The starting design is an antibody Fv, a heavy and a light variable domain, set against the delta subunit of 2-ketoglutarate ferredoxin oxidoreductase from Clostridia. Every structure and outcome here is a computed prediction, with nothing measured at the bench.

Target: MKAKEKIRISIDENLCKRCGICSEFCSEKVFLELDNGMPQVTVPENCIVCHLCDWRCPDLAITLEVIS

Starting design: VH: QVQLPESGPRLVKPSETLSLTCSVSGESISVSGGDSTWIRQHPGKGLEWIGNINGRERRAYSPSLKTRLTISIDTSKNQFYLRLNSATAADTAVYYCARDIFKRNEETGKLEYQRVWGQGTTVTVSS VL: DIVMTQSPLSLPVTPGEPASISCRSSQSLGDSDGYSVLDWYLQKPGQSPQLLIYLISKRASGVPDRFSGSGSGTYFTLKISRVEAEDVGVYYCMQENPDLGTFGQGTKVEIK

Structure prediction before any mutation:
Amino acid sequence: MKAKEKIRISIDENLCKRCGICSEFCSEKVFLELDNGMPQVTVPENCIVCHLCDWRCPDLAITLEVIS
Amino acid sequence: QVQLPESGPRLVKPSETLSLTCSVSGESISVSGGDSTWIRQHPGKGLEWIGNINGRERRAYSPSLKTRLTISIDTSKNQFYLRLNSATAADTAVYYCARDIFKRNEETGKLEYQRVWGQGTTVTVSS
Amino acid sequence: DIVMTQSPLSLPVTPGEPASISCRSSQSLGDSDGYSVLDWYLQKPGQSPQLLIYLISKRASGVPDRFSGSGSGTYFTLKISRVEAEDVGVYYCMQENPDLGTFGQGTKVEIK
Repeated sequence: MKAKEKIRISIDENLCKRCGICSEFCSEKVFLELDNGMPQVTVPENCIVCHLCDWRCPDLAITLEVIS
Repeated sequence: QVQLPESGPRLVKPSETLSLTCSVSGESISVSGGDSTWIRQHPGKGLEWIGNINGRERRAYSPSLKTRLTISIDTSKNQFYLRLNSATAADTAVYYCARDIFKRNEETGKLEYQRVWGQGTTVTVSS
Repeated sequence: DIVMTQSPLSLPVTPGEPASISCRSSQSLGDSDGYSVLDWYLQKPGQSPQLLIYLISKRASGVPDRFSGSGSGTYFTLKISRVEAEDVGVYYCMQENPDLGTFGQGTKVEIK
């Protein structure tokens, strides 16, 4: 089993327009979508670095950073 | 409703460049997000992924075409493009473009997703 | 490179009966280096392909609930609970990651 890279996932709530793409496309359920549509990063350790959330975000609100 | 007509020369001579345009209507590429993708289908064969360009303008190309391939986007024209240099008869195919389309259903709050494809354009590479 | 292998390549069906198509990847789609997603498409005769299933099991907008997807690792399945005549065509699985997309070779579904 390979160790997963540590990932920092950031959401700029000022940019995010709550489209729901990141929550919908994350197969690893890294995000919890609040009642108002805003995503929260709740399980970042599940991230597999597929980039479906950040690279598809129309608001450029999500950043993935490898930190180790 | 989103439409994605493909356009460009239908006959390309060997060694010349195959160039296609995907013109997007019914949505804005710069606002909508998602991937812009090119796919082709050789006569009587299955689908072959060519490459894409995403919302951060990151490009990904099929390894077999990578050295000859350029995908680009012009958001002011709401278009994206395929260039395949040094064409050969093996490049004869129907070429499709496709876009990811997202819409939140206002009644249920759920995200609705579809990948919309153009009707396809046949390109023949022949002398 | 990731190879997607479909089985069967030809599937004669009877309307009203269930149908199942499998797709096998040469590498696990869940590894950290294999951050791929798995989709299913249908190309009806004379038409452009249409997306049926994304992310293994989610139905695309407008797709009837008789279509379902499942699987993990290297083995994935598309099921049609009750085949209808309009379901004929060629079905493709596809993996996609940020660097590479790959289609399976296709499964032709036709009425027997």

Numbering runs sequentially along each chain, without an antibody scheme. Heavy CDR-H3 and light residues in and beside CDR-L2 surround the target helix bearing Ile21, Glu24 and Phe25. Heavy CDR-H1, heavy CDR-H2 and light CDR-L3 meet a second target helix, around Trp55 and Arg56. This design is the current lead until a variant beats it.

## Trial 1

What do heavy D100Y and light D33R together do to predicted binding? They impair it.

In CDR-H3, heavy Asp100 only grazes target Arg56, whereas tyrosine packs against it and hydrogen-bonds. In CDR-L1, light Arg33 trades a salt bridge with target Lys2 for one with Glu5. The pose shifts, and heavy Phe102 leaves target Phe25. Neither substitution can be blamed alone.

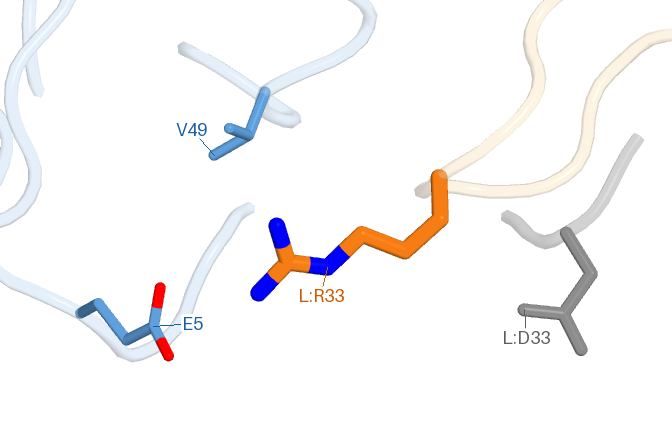
Light D33R near target Glu5 and Val49, with the old binder laid onto the new pose, the old side chain gray, the new orange and target residues blue. Here and below, any dashes link polar atoms that lie close in one sampled model; the description keeps to bonds found in a majority of the models.

## Trial 2

Would heavy D35Y make the modelled binding worse or better? Worse.

This CDR-H1 aspartate forms a salt bridge with target Arg56. Tyrosine instead packs and hydrogen-bonds on target Trp55, while heavy Arg56 loses its contacts with target Asp54 and Trp55. The bulky ring may crowd its neighbours.

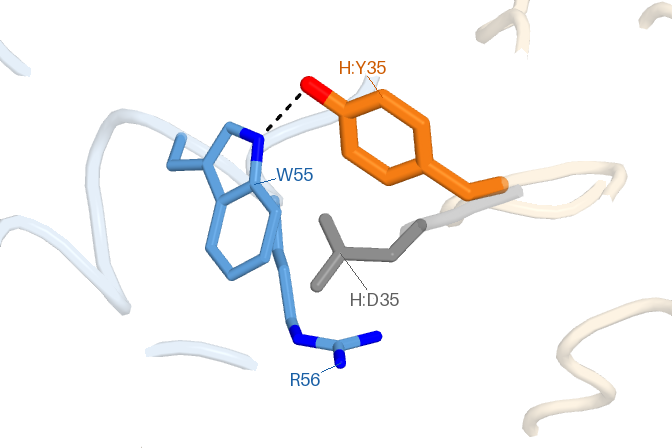
Heavy D35Y beside target Trp55 and Arg56.

## Trial 3

Is heavy R104A with light L55N a predicted upgrade or downgrade? A large downgrade.

Heavy Arg104, in CDR-H3, hydrogen-bonds to the backbone of target Arg18 and Cys19 and pairs with Glu33. Light Leu55, in CDR-L2, rests on target Phe25. The variant has no reliable pose, and either loss could be responsible.

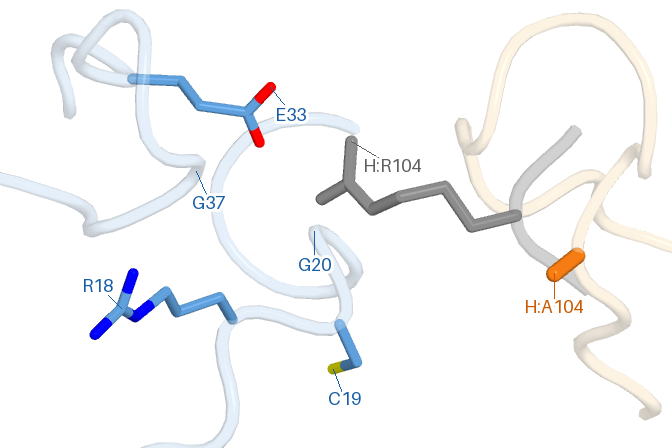
Heavy R104A, laid onto the earlier pose, near target Arg18, Cys19 and Glu33.

## Trial 4

Suppose heavy F102L is present: how does predicted binding compare? It is poorer.

Leucine keeps this CDR-H3 position against target Ile21 and Phe25, although light Lys58 stops packing on target Glu24. The smaller side chain probably fills this hydrophobic patch less well than a ring.

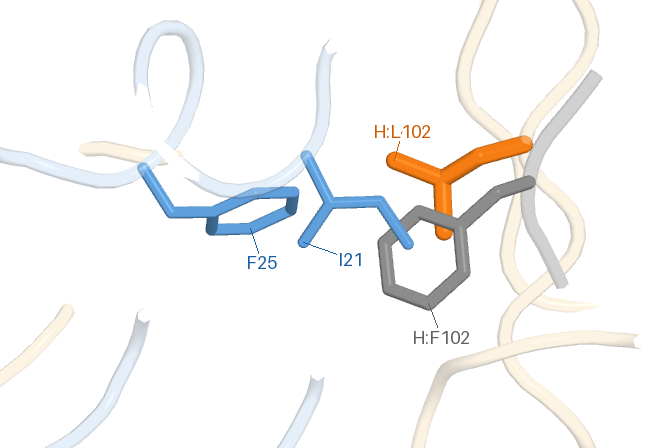
Heavy F102L against target Ile21 and Phe25.

## Trial 5

Do light V37L and Y54R together tend to improve or spoil modelled binding? They spoil it badly.

Light Val37, in CDR-L1, just brushes target Leu52. Light Tyr54, a framework residue, packs on target Glu24 and Phe25 and hydrogen-bonds to the glutamate. Arginine might seem a natural partner for that acid, but no dependable pose emerges, and the two effects cannot be separated.

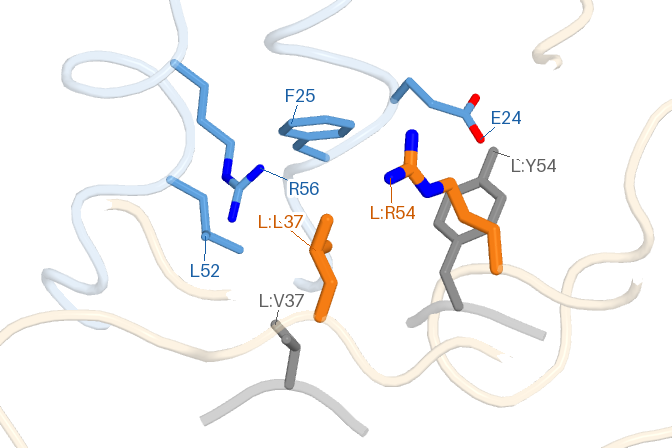
Light Y54R and V37L with target Glu24, Phe25, Leu52 and Arg56.

## Trial 6

What is the predicted effect of light K58Y? It impairs binding.

This CDR-L2 lysine packs along target Glu24, hydrogen-bonds to its backbone and pairs with its charge. With tyrosine the pose is uncertain, but losing the salt bridge is a plausible cause.

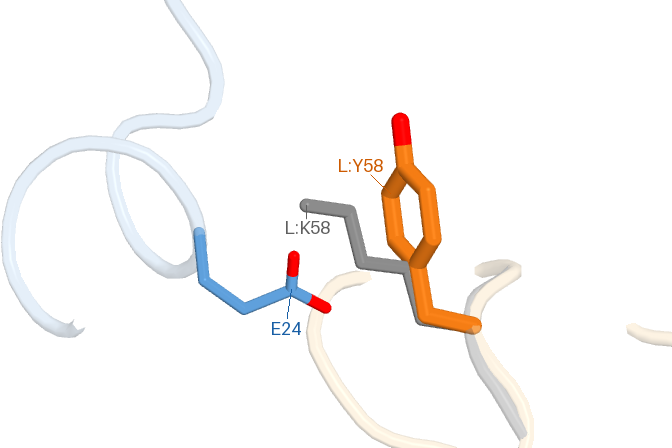
Light K58Y, laid onto the earlier pose, beside target Glu24.

## Trial 7

Would light Y35H be expected to bind better or worse? Neither.

The CDR-L1 tyrosine lies on target Ile48 and Cys50. Histidine keeps Ile48 and adds a hydrogen bond to its backbone, while light Pro98 takes over Cys50. Light Glu96 also gains a salt bridge to target Arg56. The exchanges apparently balance, and the current lead stays.

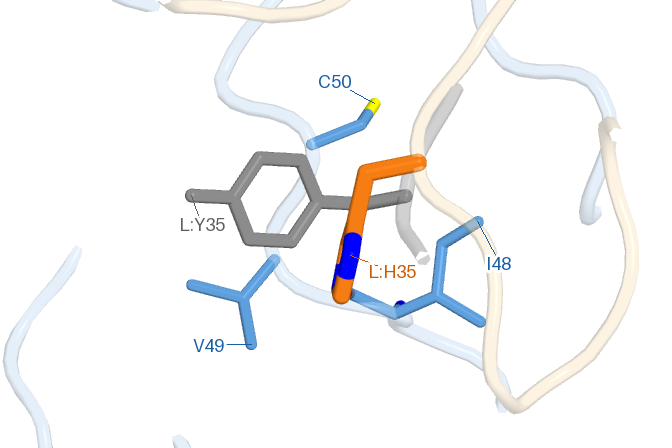
Light Y35H beside target Ile48, Val49 and Cys50.

## Trial 8

Is light D33N a predicted step up or down? A step up, and it becomes the current lead.

The salt bridge to target Lys2 disappears, and the neutral asparagine finds no lasting partner. Elsewhere, heavy Asp35 and Asn54 gain contacts with target Trp55 as heavy Arg56 loses its own, and light Ser36 replaces light Tyr35 on target Cys50. Releasing the bridge may let the binder settle better, though the contacts do not establish this.

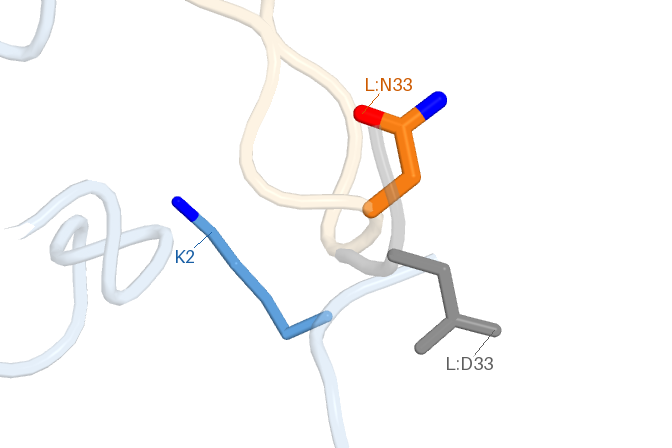
Light D33N near target Lys2.

## Trial 9

Suppose the current lead carries heavy N54G: how is it expected to bind? More poorly.

This CDR-H2 asparagine packs on target Trp55 and hydrogen-bonds to its backbone. Glycine hardly reaches it, and light Val37 slips off target Leu52. A new backbone hydrogen bond from heavy Gly55 to target Trp55 seems insufficient compensation.

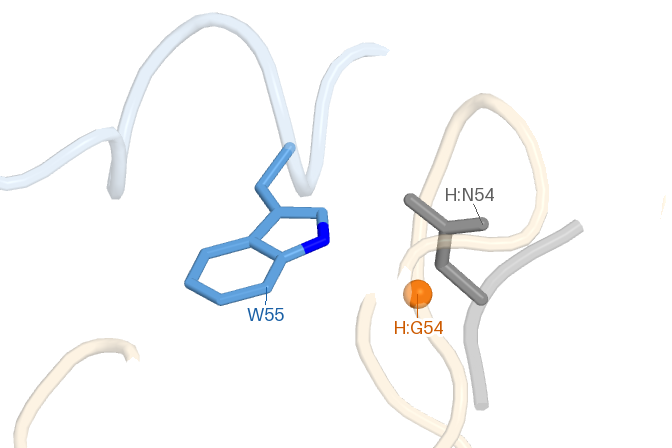
Heavy N54G beside target Trp55.

## Trial 10

Do heavy D35V and F102Y together help or harm predicted binding? They help, and both join the current lead.

Heavy Val35 gives up aspartate's hydrogen bond and salt bridge, simply packing on target Trp55 and Arg56. Heavy Tyr102 keeps target Ile21 but exchanges Phe25 for Pro58. Heavy Gly33 and Arg56 gain hydrogen bonds to the backbone of target Pro58 and Leu60, respectively. A closer fit along that loop may explain the gain, but this trial cannot divide the credit.

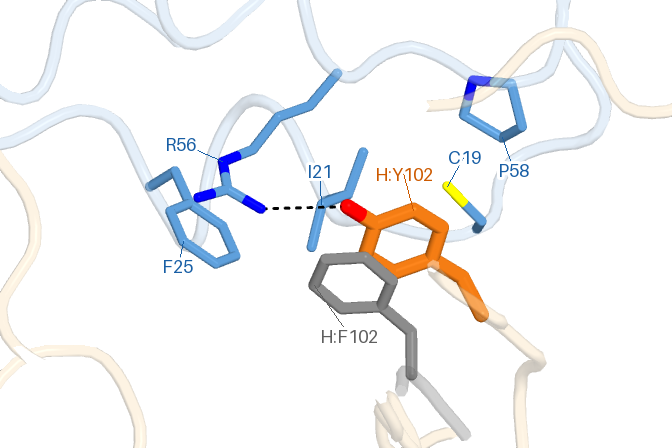
Heavy F102Y among target Ile21, Phe25, Arg56 and Pro58.

## Trial 11

How do heavy R104Y and light P98Y together affect modelled binding? They impair it severely.

Heavy Tyr104 keeps none of arginine's contacts with target Arg18, Cys19 and Glu33. In CDR-L3, light Tyr98 packs on target His51 and Trp55, as proline does. The arginine's loss is the likelier cause, though it is not tested alone.

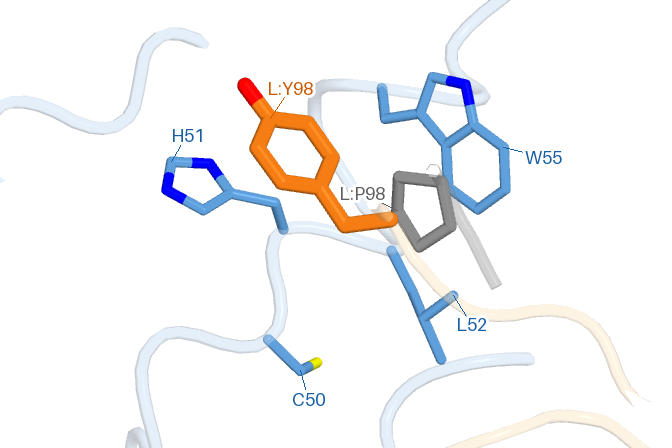
Light P98Y beside target His51 and Trp55.

## Trial 12

Would light V37A leave predicted binding worse or better? Far worse.

In the current lead, light Val37 sits against target Phe25 and Leu52, bridging the two helices. Alanine loses both and merely skims target Arg56, and heavy Gly33 loses its bond to target Pro58. Removing two methyl groups probably leaves a hydrophobic gap.

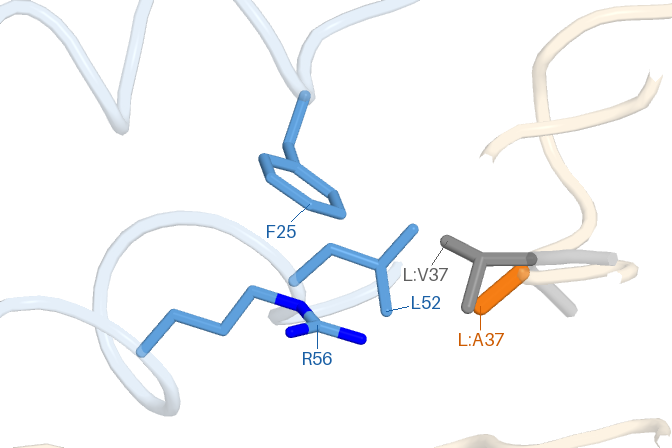
Light V37A with target Phe25, Leu52 and Arg56.

## Trial 13

Does light L55A count as a predicted upgrade or downgrade? A large downgrade.

Leucine covers target Glu24 and Phe25, while alanine holds neither, and light Lys58 also stops packing on that glutamate. The position appears to need enough length to reach the helix.

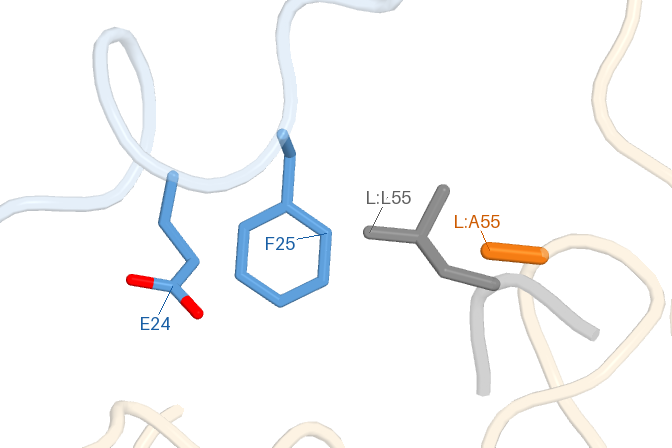
Light L55A facing target Glu24 and Phe25.

## Trial 14

Suppose light E96T is introduced: what becomes of modelled binding? It is much poorer.

This CDR-L3 glutamate packs on target Trp55 and forms a salt bridge with Arg56. Short, neutral threonine loses both interactions, suggesting that reach, charge or both matter here.

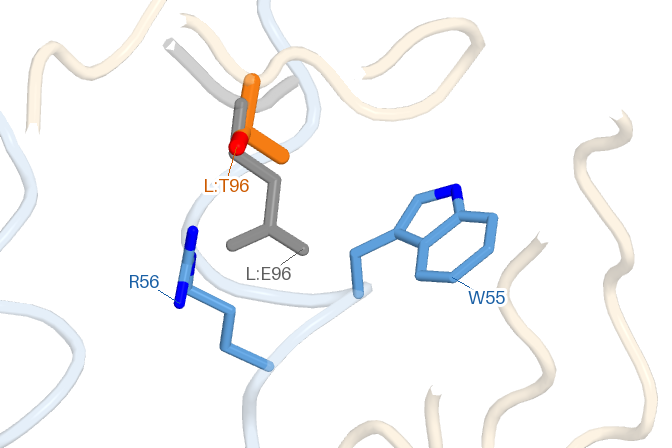
Light E96T near target Trp55 and Arg56.

## Trial 15

Does light L55K tend to improve or spoil predicted binding? It seems to do neither, so leucine stays.

Lysine keeps leucine's packing on target Phe25 and swaps packing on Glu24 for a hydrogen bond to its backbone. Its long hydrocarbon stem apparently supplies what alanine lacks.

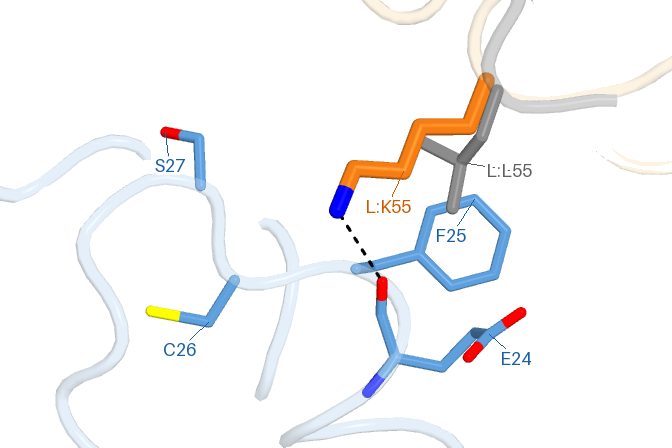
Light L55K beside target Glu24 and Phe25.

## Trial 16

What does the reversion heavy Y102F do to predicted binding? It impairs it.

Both rings pack on target Ile21 and Pro58, so the contacts offer no explanation. The comparison does isolate the hydroxyl, showing that tyrosine is favored when heavy Val35 is present.

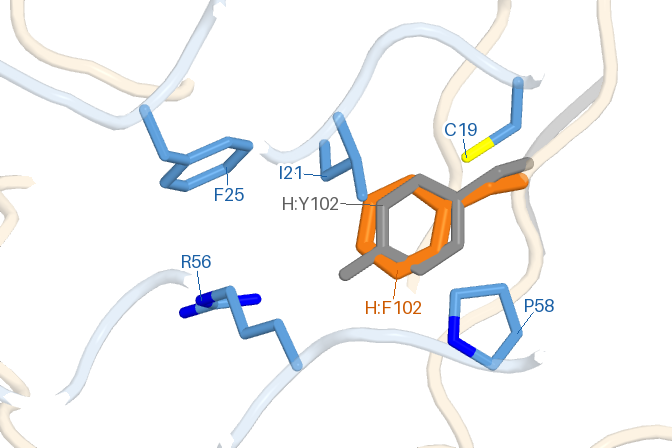
Heavy Y102F among target Ile21, Phe25 and Pro58.

## Trial 17

Would heavy G55A with heavy Y102W be expected to bind worse or better? Far worse.

In CDR-H2, alanine packs on target Leu60, which glycine scarcely meets. Tryptophan keeps target Ile21 but trades Pro58 for Phe25. The larger ring may fit badly, or the loop may need glycine's flexibility.

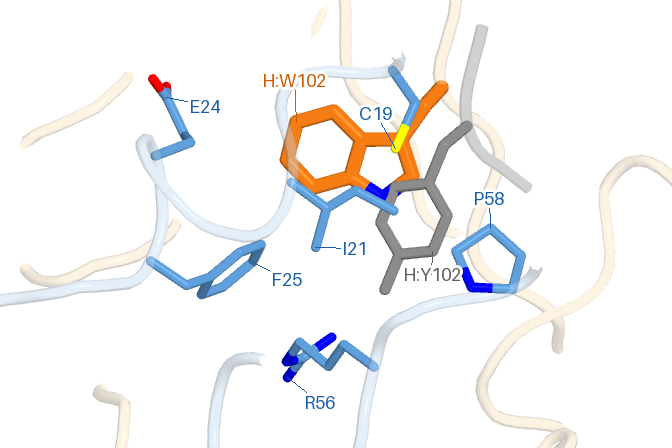
Heavy Y102W among target Ile21, Phe25 and Pro58.

## Trial 18

Is heavy L111V a predicted upgrade or downgrade? Essentially a lateral move, and leucine stays.

This CDR-H3 position keeps target Glu24 and moves from Ile21 to Gly20, while heavy Arg104 loses its hydrogen bond to target Cys19. A smaller hydrophobic side chain seems tolerable here.

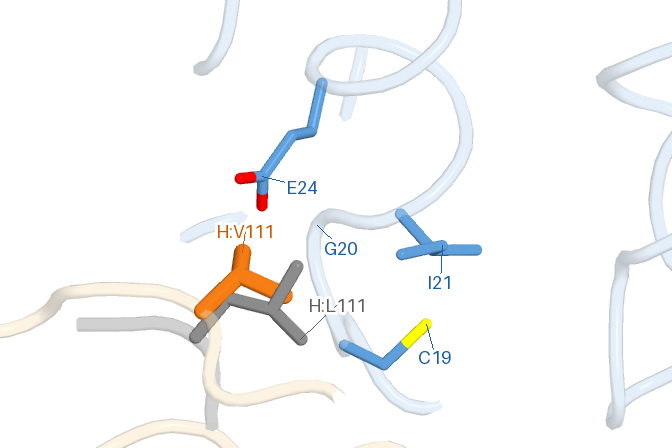
Heavy L111V beside target Gly20, Ile21 and Glu24.

## What the target wants

The best design comes from trial 10 and carries light D33N, heavy D35V and heavy F102Y. It is predicted to bind far better than the start, with a confidently modelled interface.

Final design: VH: QVQLPESGPRLVKPSETLSLTCSVSGESISVSGGVSTWIRQHPGKGLEWIGNINGRERRAYSPSLKTRLTISIDTSKNQFYLRLNSATAADTAVYYCARDIYKRNEETGKLEYQRVWGQGTTVTVSS VL: DIVMTQSPLSLPVTPGEPASISCRSSQSLGDSNGYSVLDWYLQKPGQSPQLLIYLISKRASGVPDRFSGSGSGTYFTLKISRVEAEDVGVYYCMQENPDLGTFGQGTKVEIK

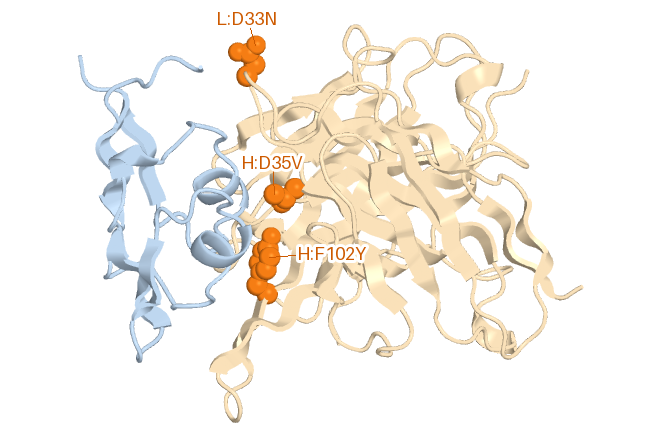
The whole final complex, with the target pale blue, the binder pale orange and side chains that differ from the start as orange spheres.

The predictions favor close hydrophobic packing on target Ile21, Phe25, Leu52 and Pro58: valine at light 37, leucine or lysine at light 55, and tyrosine at heavy 102. Around target Trp55, they favor asparagine at heavy 54 and, alongside that tyrosine, compact valine at heavy 35.

They also favor light Glu96 opposite target Arg56 and light Lys58 opposite target Glu24. Heavy Arg104 and light Tyr54 look worth keeping, although each is only ever replaced alongside another substitution. Not every salt bridge helps, since neutral asparagine is preferred to aspartate at light 33.

Light 35 accepts histidine and heavy 111 accepts valine. The changes to avoid are trimming light 37, 55 or 96, stripping heavy 54 to glycine, and placing tyrosine at heavy 35 or light 58.